Mutations of a minibinder against a Dactylosporangium anti-sigma factor antagonist

The anti-sigma factor antagonist from Dactylosporangium presents a mixed chemical surface, with aliphatic side chains lying among hydroxyls, charges and backbone groups. A binder must cover the nonpolar patches while compensating any polar group it strips of water. The candidate here is a 67-residue helical minibinder.

Target sequence: MQGRIGGGTVIVVRGDLDYGAAARFRACVERALQPPPGTLYLDLRLVTFVDSSGIGALVAAHGLSERAGSRLVLENPSGALVRTLRTAGLVTLFNLPPA

Starting binder: MSPSEKRASLKRQIKELQKIEGLSKDIKMAIEIAVYVLKEFGTSKQFDFLAEMIEQIKKIIKKELSQ

In silico complex, binder last:
Amino acid sequence: MQGRIGGGTVIVVRGDLDYGAAARFRACVERALQPPPGTLYLDLRLVTFVDSSGIGALVAAHGLSERAGSRLVLENPSGALVRTLRTAGLVTLFNLPPA
Amino acid sequence: MSPSEKRASLKRQIKELQKIEGLSKDIKMAIEIAVYVLKEFGTSKQFDFLAEMIEQIKKIIKKELSQ
Repeated sequence: MQGRIGGGTVIVVRGDLDYGAAARFRACVERALQPPPGTLYLDLRLVTFVDSSGIGALVAAHGLSERAGSRLVLENPSGALVRTLRTAGLVTLFNLPPA
Repeated sequence: MSPSEKRASLKRQIKELQKIEGLSKDIKMAIEIAVYVLKEFGTSKQFDFLAEMIEQIKKIIKKELSQ
């Protein structure tokens, strides 16, 4: 699952982030927040595909992190994911650069 | 408005967006994302954010349809 960097926890997400993976991903986030780190990093370098349900899972992860008092940071999102997040109005939620 | 009332209002707005024909694949996906986000959210603050997401989607739709 993870390494620690400066008081943060890292989840490496691998493969497709879709309907089939969403529950496992959410459970992993919940475990990483017990106890909550200062920052929870989601490393998306190894993600091959993300659909609308996968993005819903990322939003859920943000809500879980916020309630626990952790900052959620997306690392290495693909260009396609960033474009989708921008179109959906989610760049400010994830503190991504504006277009 | 209560969280329940905000959810109902946002659900109606999303349904109206779903009826619009001729939208690009990216906009259709953004609307689908809003459906999932509505299901995941439960607090008034979360619904206020979803309202902002929907307004952003509406602006993009207006640009596309005015072309």

All structures here are modeled, so every effect on binding is a prediction and none is a measurement. Mutations always refer to the binder, and each mutant is built on and compared with the current lead. The first lead is the starting binder, which the models cannot place reliably on the target.

1. The p.Gln46Glu/p.Phe49Met mutant is predicted to bind about as well as the current lead. It adds a negative charge to the binder's third helix and exchanges an aromatic ring there for a flexible thioether. Placement remains uncertain, so no contacts can be assigned, and the lead is unchanged.

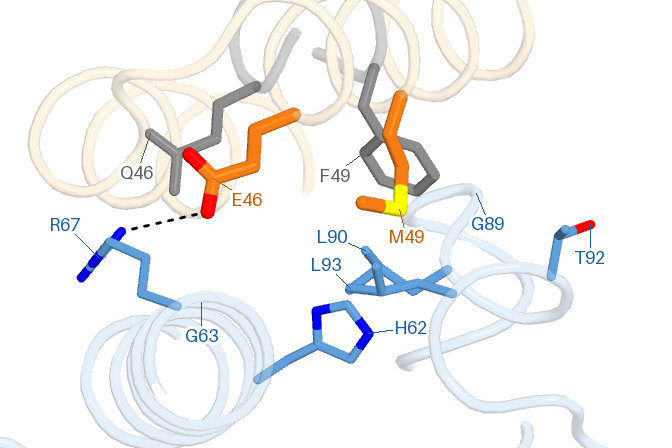
Close-up of p.Gln46Glu/p.Phe49Met with target Gly89, Leu90, Thr92 and Leu93; old side chains are gray, new ones orange and target residues blue. Only one of the repeated predictions is pictured each time, with dashes for its possible hydrogen bonds; only those that persist from model to model count as bonds in the text.

2. For p.Tyr36Glu, the computed verdict is neutral for binding. An acid replaces a phenol in the second helix, but neither version docks convincingly, so the comparison says little about either side chain. The starting binder remains the lead.

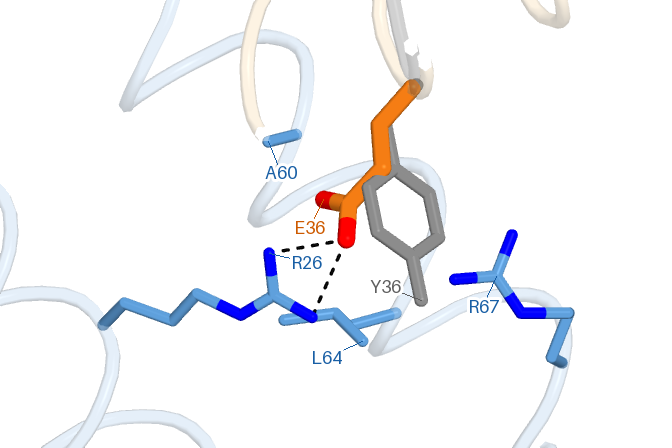
Close-up of p.Tyr36Glu with target Arg26, Ala60, Leu64 and Arg67, the old binder laid onto the new pose.

3. The pair p.Glu32Trp/p.Phe49Asn is expected to weaken binding. The second helix trades a charge for a bulky indole, and the third trades a hydrophobic ring for a small amide. With no dependable model of either complex, contacts cannot explain the loss. The pair is dropped.

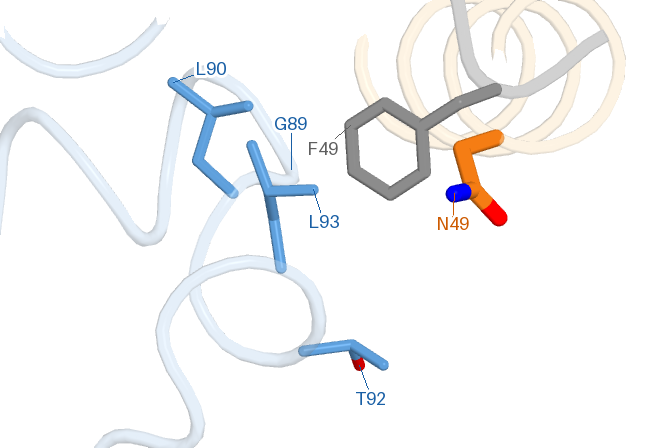
Close-up of p.Phe49Asn with target Gly89, Leu90, Thr92 and Leu93.

4. The p.Ile33Thr/p.Gln56Asn/p.Ile60Ala mutant is predicted to bind much like the current lead. All three side chains shrink, one in the second helix and two in the third. The binder still lacks a defined position, so the tie does not show that these residues are dispensable. None of the mutations is kept.

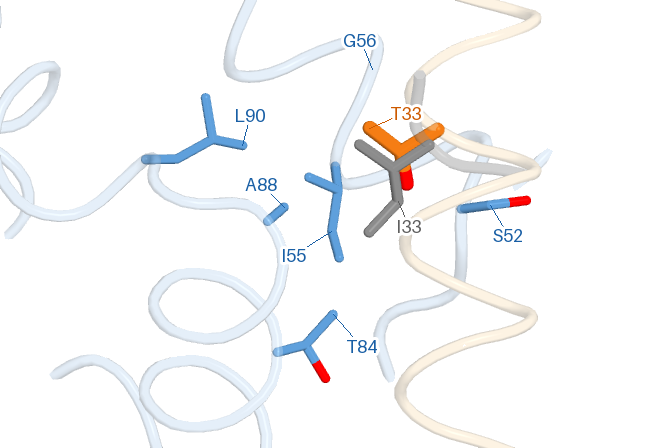
Close-up of p.Ile33Thr with target Ser52, Ile55, Thr84, Ala88 and Leu90.

5. The modeled effect of p.Ala34Gln is stabilizing for binding. The binder now takes a defined position, with Gln34 in its second helix hydrogen-bonded to the backbone of target Ala88. Alanine's methyl group cannot make this bond, whereas glutamine has both reach and an amide, and the directional contact plausibly anchors the helix. This mutant becomes the lead.

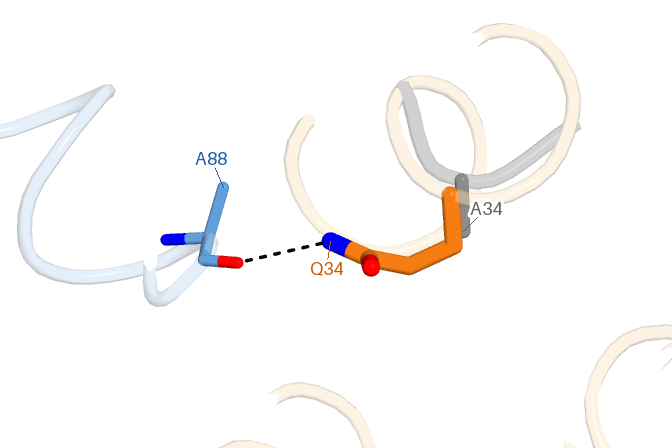
Close-up of p.Ala34Gln with target Ala88.

6. The pair p.Tyr36Ile/p.Val37Ile is expected to weaken binding. In the lead, binder Tyr36 rests against target Ser52, Ser53 and Gly56 and hydrogen-bonds to Ser53, while binder Val37 meets target Leu90. The mutant no longer docks reliably. Isoleucine offers the serines no polar partner at 36 and adds bulk at 37, and either could contribute. Both mutations are discarded.

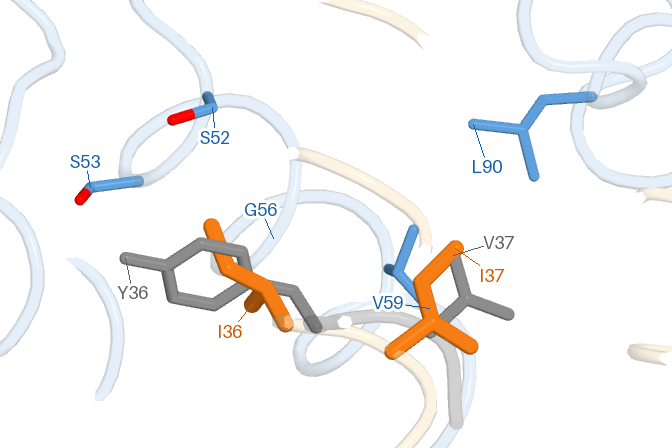
Close-up of p.Tyr36Ile/p.Val37Ile with target Ser52, Ser53, Gly56, Val59 and Leu90.

7. With p.Val37Leu, the binder is predicted to hold the target more loosely. Valine's contact with target Leu90 gives way to an uncertain placement of the whole binder. Both side chains are hydrophobic, which suggests a problem of shape, with too little room for the longer leucine. Val37 stays.

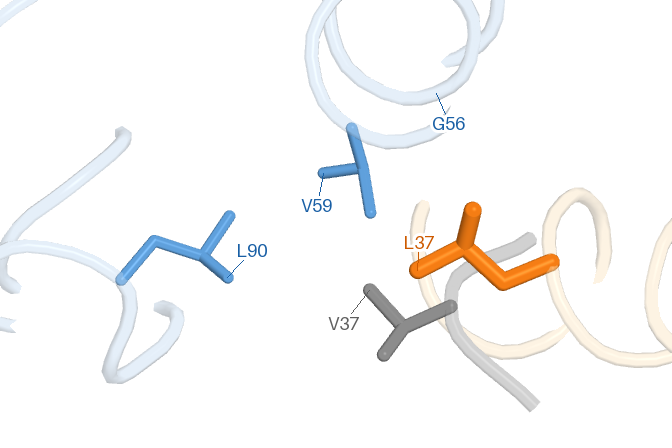
Close-up of p.Val37Leu with target Gly56, Val59 and Leu90.

8. For p.Tyr36Glu, now alongside Gln34, the computed verdict is strongly stabilizing for binding. Glu36 still lies against target Ser52 and Ser53, but gives up tyrosine's hydrogen bond and its contact with Gly56. Binder Phe41 gains contact with target Val59, while binder Glu32 eases away from target Ser52. The serines begin a target helix, where a negative charge is often favorable, and removing the ring may let the binder settle differently. The mutation was neutral in mutant 2, so its benefit appears to depend on Gln34. This mutant becomes the lead.

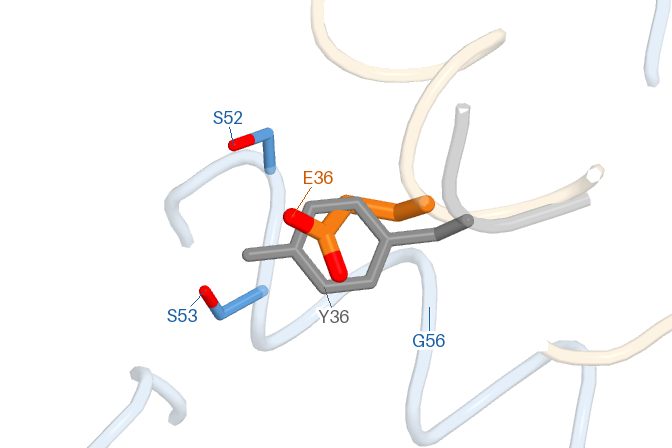
Close-up of p.Tyr36Glu with target Ser52, Ser53 and Gly56.

9. The mutation p.Glu36Asp is expected to weaken binding greatly. Where glutamate reaches target Ser52 and Ser53, aspartate leaves the binder without a dependable position. The charge is the same, so the missing methylene probably matters, through shorter reach or aspartate's poorer fit in a helix. Glu36 is retained.

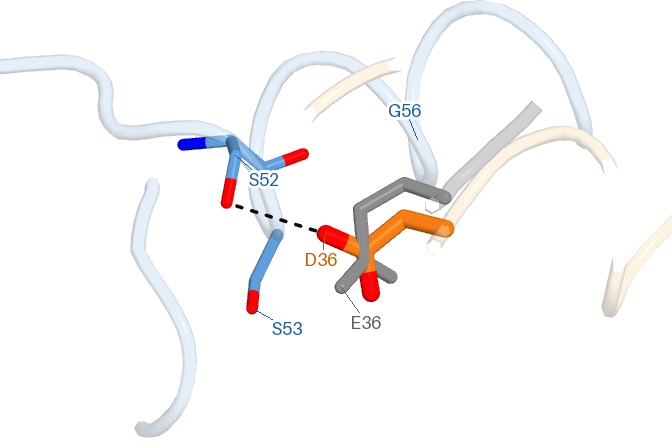
Close-up of p.Glu36Asp with target Ser52, Ser53 and Gly56.

10. The p.Ile33Gly mutant is predicted to bind far more loosely. Binder Ile33 sits against target Ser52, Ile55 and Ala88, bridging two target helices, and without it the complex is poorly defined. Glycine likely leaves a hydrophobic gap and also makes the second helix more flexible. The lead stands.

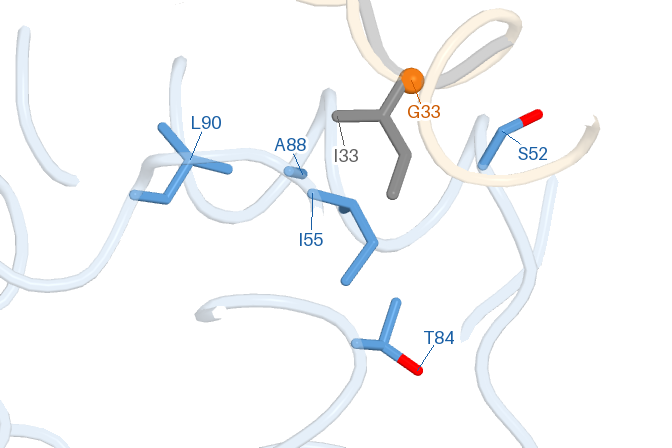
Close-up of p.Ile33Gly with target Ser52, Ile55, Thr84, Ala88 and Leu90, the mutant laid onto the earlier design's pose.

11. The modeled effect of p.Val37Gly is strongly destabilizing for binding. Binder Val37 only grazes target Val59 in this lead, yet its removal costs the binder its defined position. So light a contact hardly explains the loss, and valine may also support the binder's own fold. Together with the leucine result, this points to a compact hydrophobic residue, and Val37 is kept.

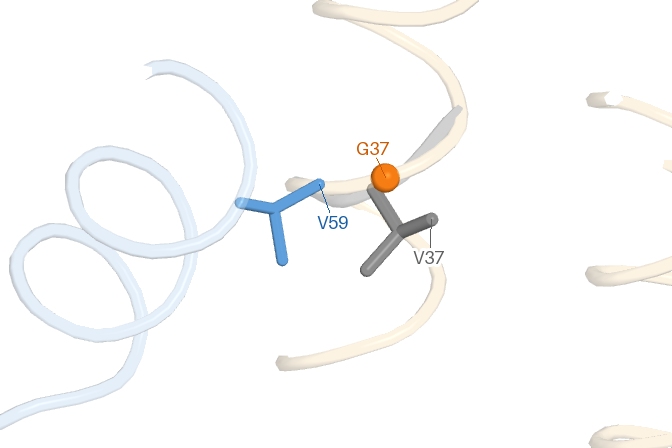
Close-up of p.Val37Gly with target Val59, the mutant laid onto the earlier design's pose.

12. The mutation p.Glu36Arg is expected to weaken binding sharply. Arg36 contacts target Ser52 and forms a hydrogen bond to Ser53, and binder Glu32 moves back against Ser52. As with tyrosine, bonding to Ser53 does not make up for the absence of glutamate. A long, positive side chain probably suits the start of this target helix poorly. The mutant is set aside.

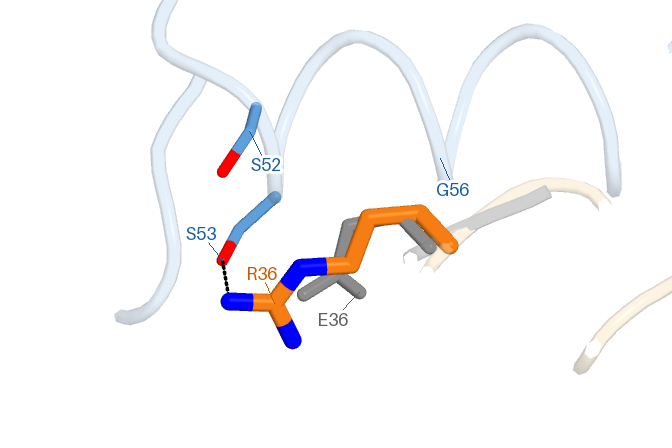
Close-up of p.Glu36Arg with target Ser52, Ser53 and Gly56.

13. The p.Met29Leu/p.Ile33Leu/p.Met53Lys mutant is predicted to bind much more loosely. In the lead, binder Met29 covers target Asp51, Ser52 and Thr84, binder Ile33 meets target Ser52, Ile55 and Ala88, and binder Met53 lies on target Gly89 and Leu90. The mutant has no reliable placement. Lysine brings charge to a nonpolar patch and the leucines reshape the second helix's surface, but their effects cannot be separated. None is carried forward.

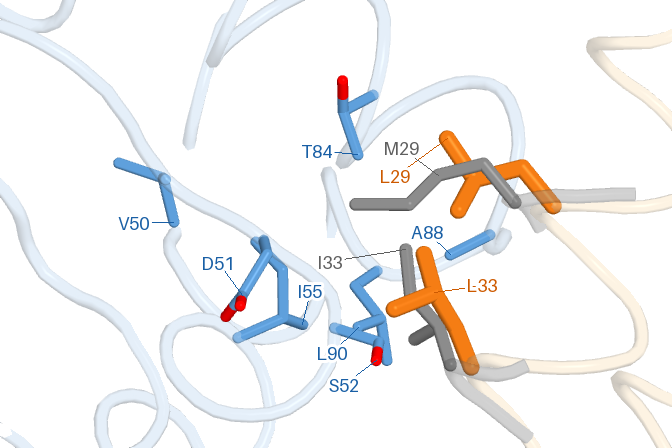
Close-up of p.Met29Leu/p.Ile33Leu with target Asp51, Ser52, Ile55, Thr84 and Ala88.

14. For p.Glu32Ser/p.Glu36Trp, the computed verdict is strongly destabilizing for binding. Binder residue 32 brushes target Ser52 both before and after. Trp36 keeps the contacts with target Ser52 and Ser53, adds Tyr19 and hydrogen-bonds to Ser52, so lost contacts do not explain the result. Removing the acid at 36 is a plausible cause, although the acid at 32 disappears too. The lead is unchanged.

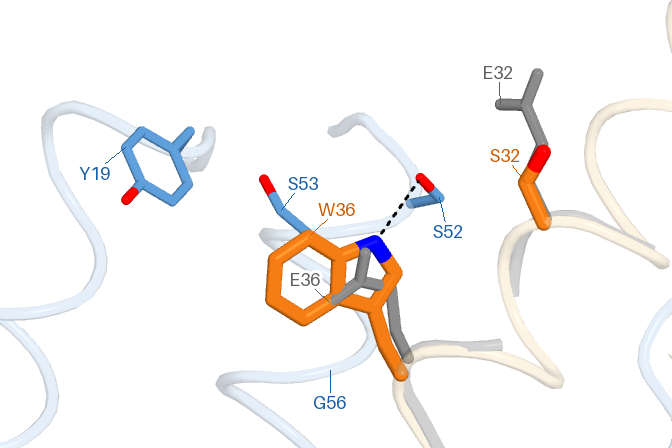
Close-up of p.Glu32Ser/p.Glu36Trp with target Tyr19, Ser52, Ser53 and Gly56.

15. The pair p.Phe41Trp/p.Glu52Lys is expected to improve binding. From the loop after the binder's second helix, Trp41 keeps phenylalanine's contact with target Val59 and extends to Leu93. Binder residue 52, in the third helix, has no lasting target contact with either charge. The wider ring over aliphatic surface is the likelier cause, though the charge reversal is not tested alone. Both mutations enter the lead.

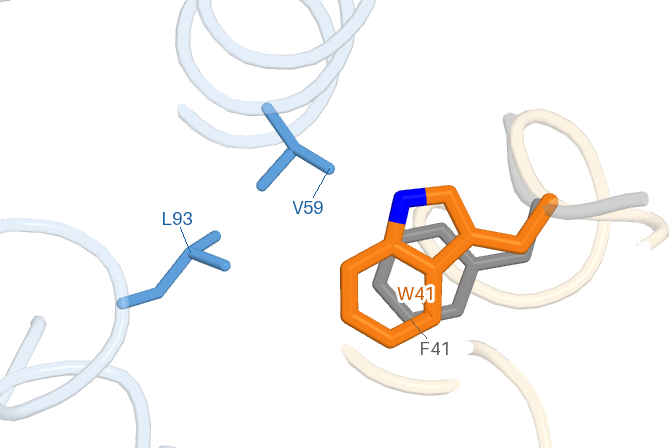
Close-up of p.Phe41Trp with target Val59 and Leu93.

16. The p.Asp26Lys/p.Ile33Val/p.Gln56Asp mutant is predicted to bind far more loosely. Binder Asp26 only skims target Arg83 and Thr87, whereas Lys26 rests on Thr87, and Val33 keeps isoleucine's partners. Asp56, however, loses glutamine's hydrogen bond to the backbone of target Arg86. The binder shifts, and its Gln34 no longer bonds to target Ala88. Losing these backbone anchors may explain the decline, but no single mutation can be blamed. All are dropped.

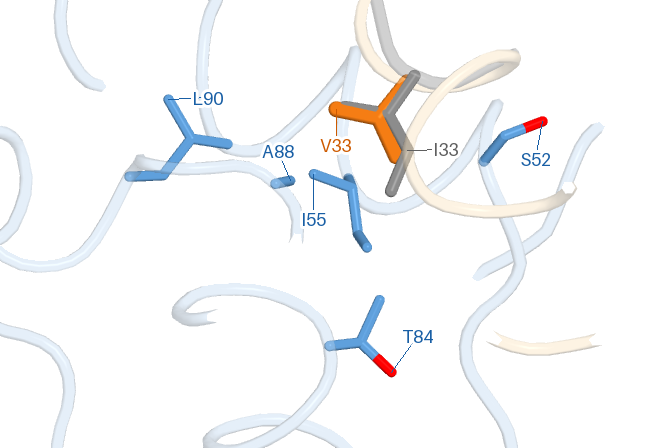
Close-up of p.Ile33Val with target Ser52, Ile55, Thr84, Ala88 and Leu90.

17. The modeled effect of p.Asp26Ser/p.Met53Phe/p.Ile60Ser is strongly destabilizing for binding. Binder Ser26 retains only a light touch on target Thr87, and Phe53 adds target Leu93 to methionine's contacts with Gly89 and Leu90. Ser60 loses isoleucine's hold on Thr87, while binder Gln56 exchanges its bond to the target Arg86 backbone for contact with Gly89. The losses along the third helix appear to outweigh the ring's extra coverage, and the lead stands.

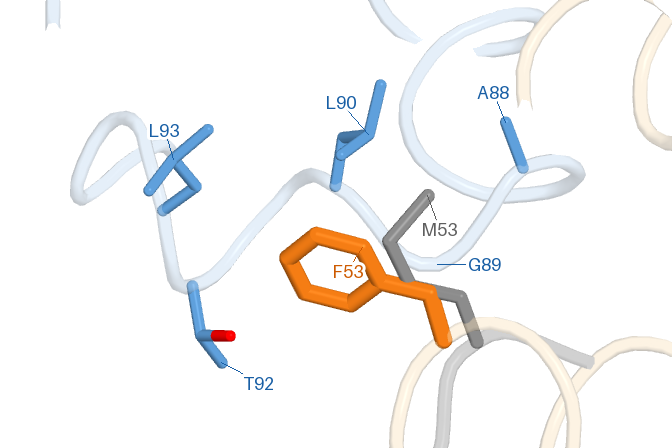
Close-up of p.Met53Phe with target Ala88, Gly89, Leu90, Thr92 and Leu93.

18. The combination p.Pro3Ala/p.Gln56His/p.Ile57Leu is expected to improve binding. Binder His56 preserves the hydrogen bond to the backbone of target Arg86 and also lies against Gly89. Leu57 grazes target Thr87 but loses isoleucine's light contact with Ala88, and residue 3, in the first helix, stays clear of the target. An imidazole can both donate a hydrogen bond and cover the flat surface at a glycine, which may account for the gain, although it is not isolated. All three mutations join the lead.

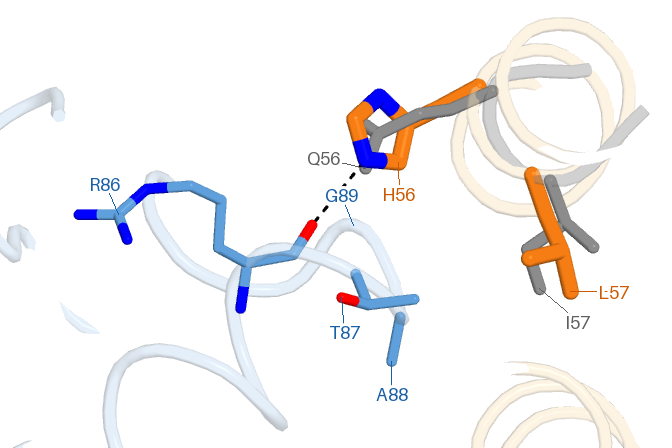
Close-up of p.Gln56His/p.Ile57Leu with target Arg86, Thr87, Ala88 and Gly89.

19. The p.Glu36Tyr/p.Met53Val mutant is predicted to bind much more loosely. Tyr36 still meets target Ser52 and Ser53, but the shorter Val53 keeps only Gly89 and loses Leu90. Binder Met29 and Glu32 close in on target Ser52, with Glu32 forming a hydrogen bond, while binder Phe49 and Ile60 leave target Leu93 and Thr87, respectively. This suggests that the third helix lifts away, an effect to which either mutation could contribute. Neither is kept.

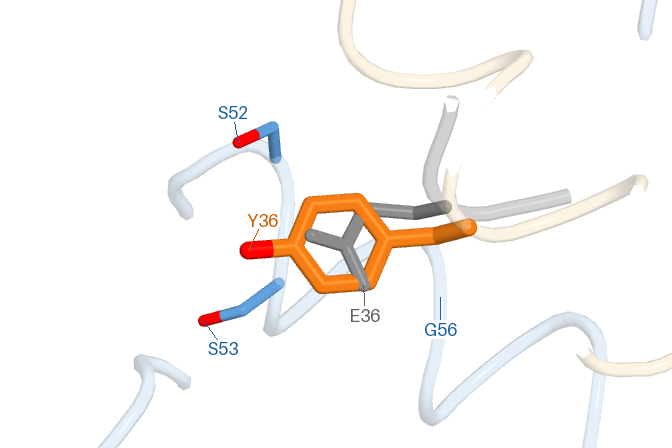
Close-up of p.Glu36Tyr with target Ser52, Ser53 and Gly56.

The best design is mutant 18, which carries p.Pro3Ala/p.Ala34Gln/p.Tyr36Glu/p.Phe41Trp/p.Glu52Lys/p.Gln56His/p.Ile57Leu. It is predicted to bind far better than the starting binder, through a confidently modeled interface.

Final binder: MSASEKRASLKRQIKELQKIEGLSKDIKMAIEIQVEVLKEWGTSKQFDFLAKMIEHLKKIIKKELSQ

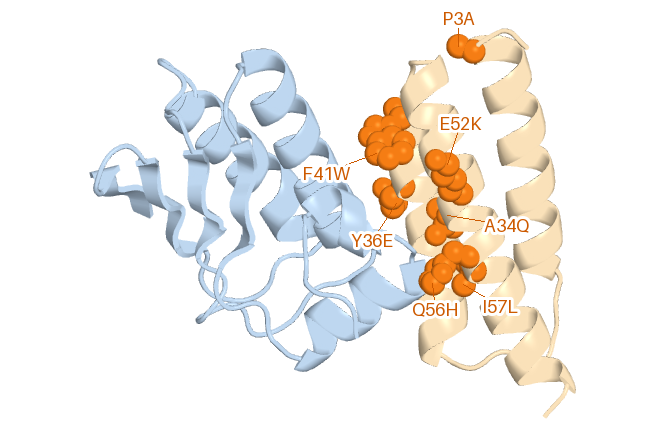
The final complex, with the target pale blue, the binder pale orange and side chains that differ from the start as orange spheres.

The predictions favor a binder that pairs polar anchors with closely fitted hydrophobic side chains. Binder Gln34 and His56 supply hydrogen bonds to the target backbone at Ala88 and Arg86. At binder position 36, glutamate is preferred against target Ser52 and Ser53, apparently for both its length and its charge. Binder Glu40 forms a salt bridge with target Arg26 and contacts Ala60, although no mutant tests it.

The favored nonpolar surface places binder Ile33 against target Ile55 and Ala88, with a compact Val37 one turn along. Binder Trp41 covers target Val59 and Leu93, Phe49 also meets Leu93, and the long, uncharged Met53 spans target Gly89 and Leu90. Binder Met29, Ala30 and Ile60 complete the interface around target Asp51, Thr84, Thr87 and Ala88.

The models disfavor glycine at binder positions 33 and 37, leucine at 37, and a shorter acid, a base or an aromatic ring in place of Glu36. Less certainly, because they come with other mutations, they also disfavor replacing Met53, shortening residue 56 to aspartate and putting serine at 60. Added contacts do not by themselves improve predicted binding, and mutants that give up the backbone hydrogen bonds fare poorly.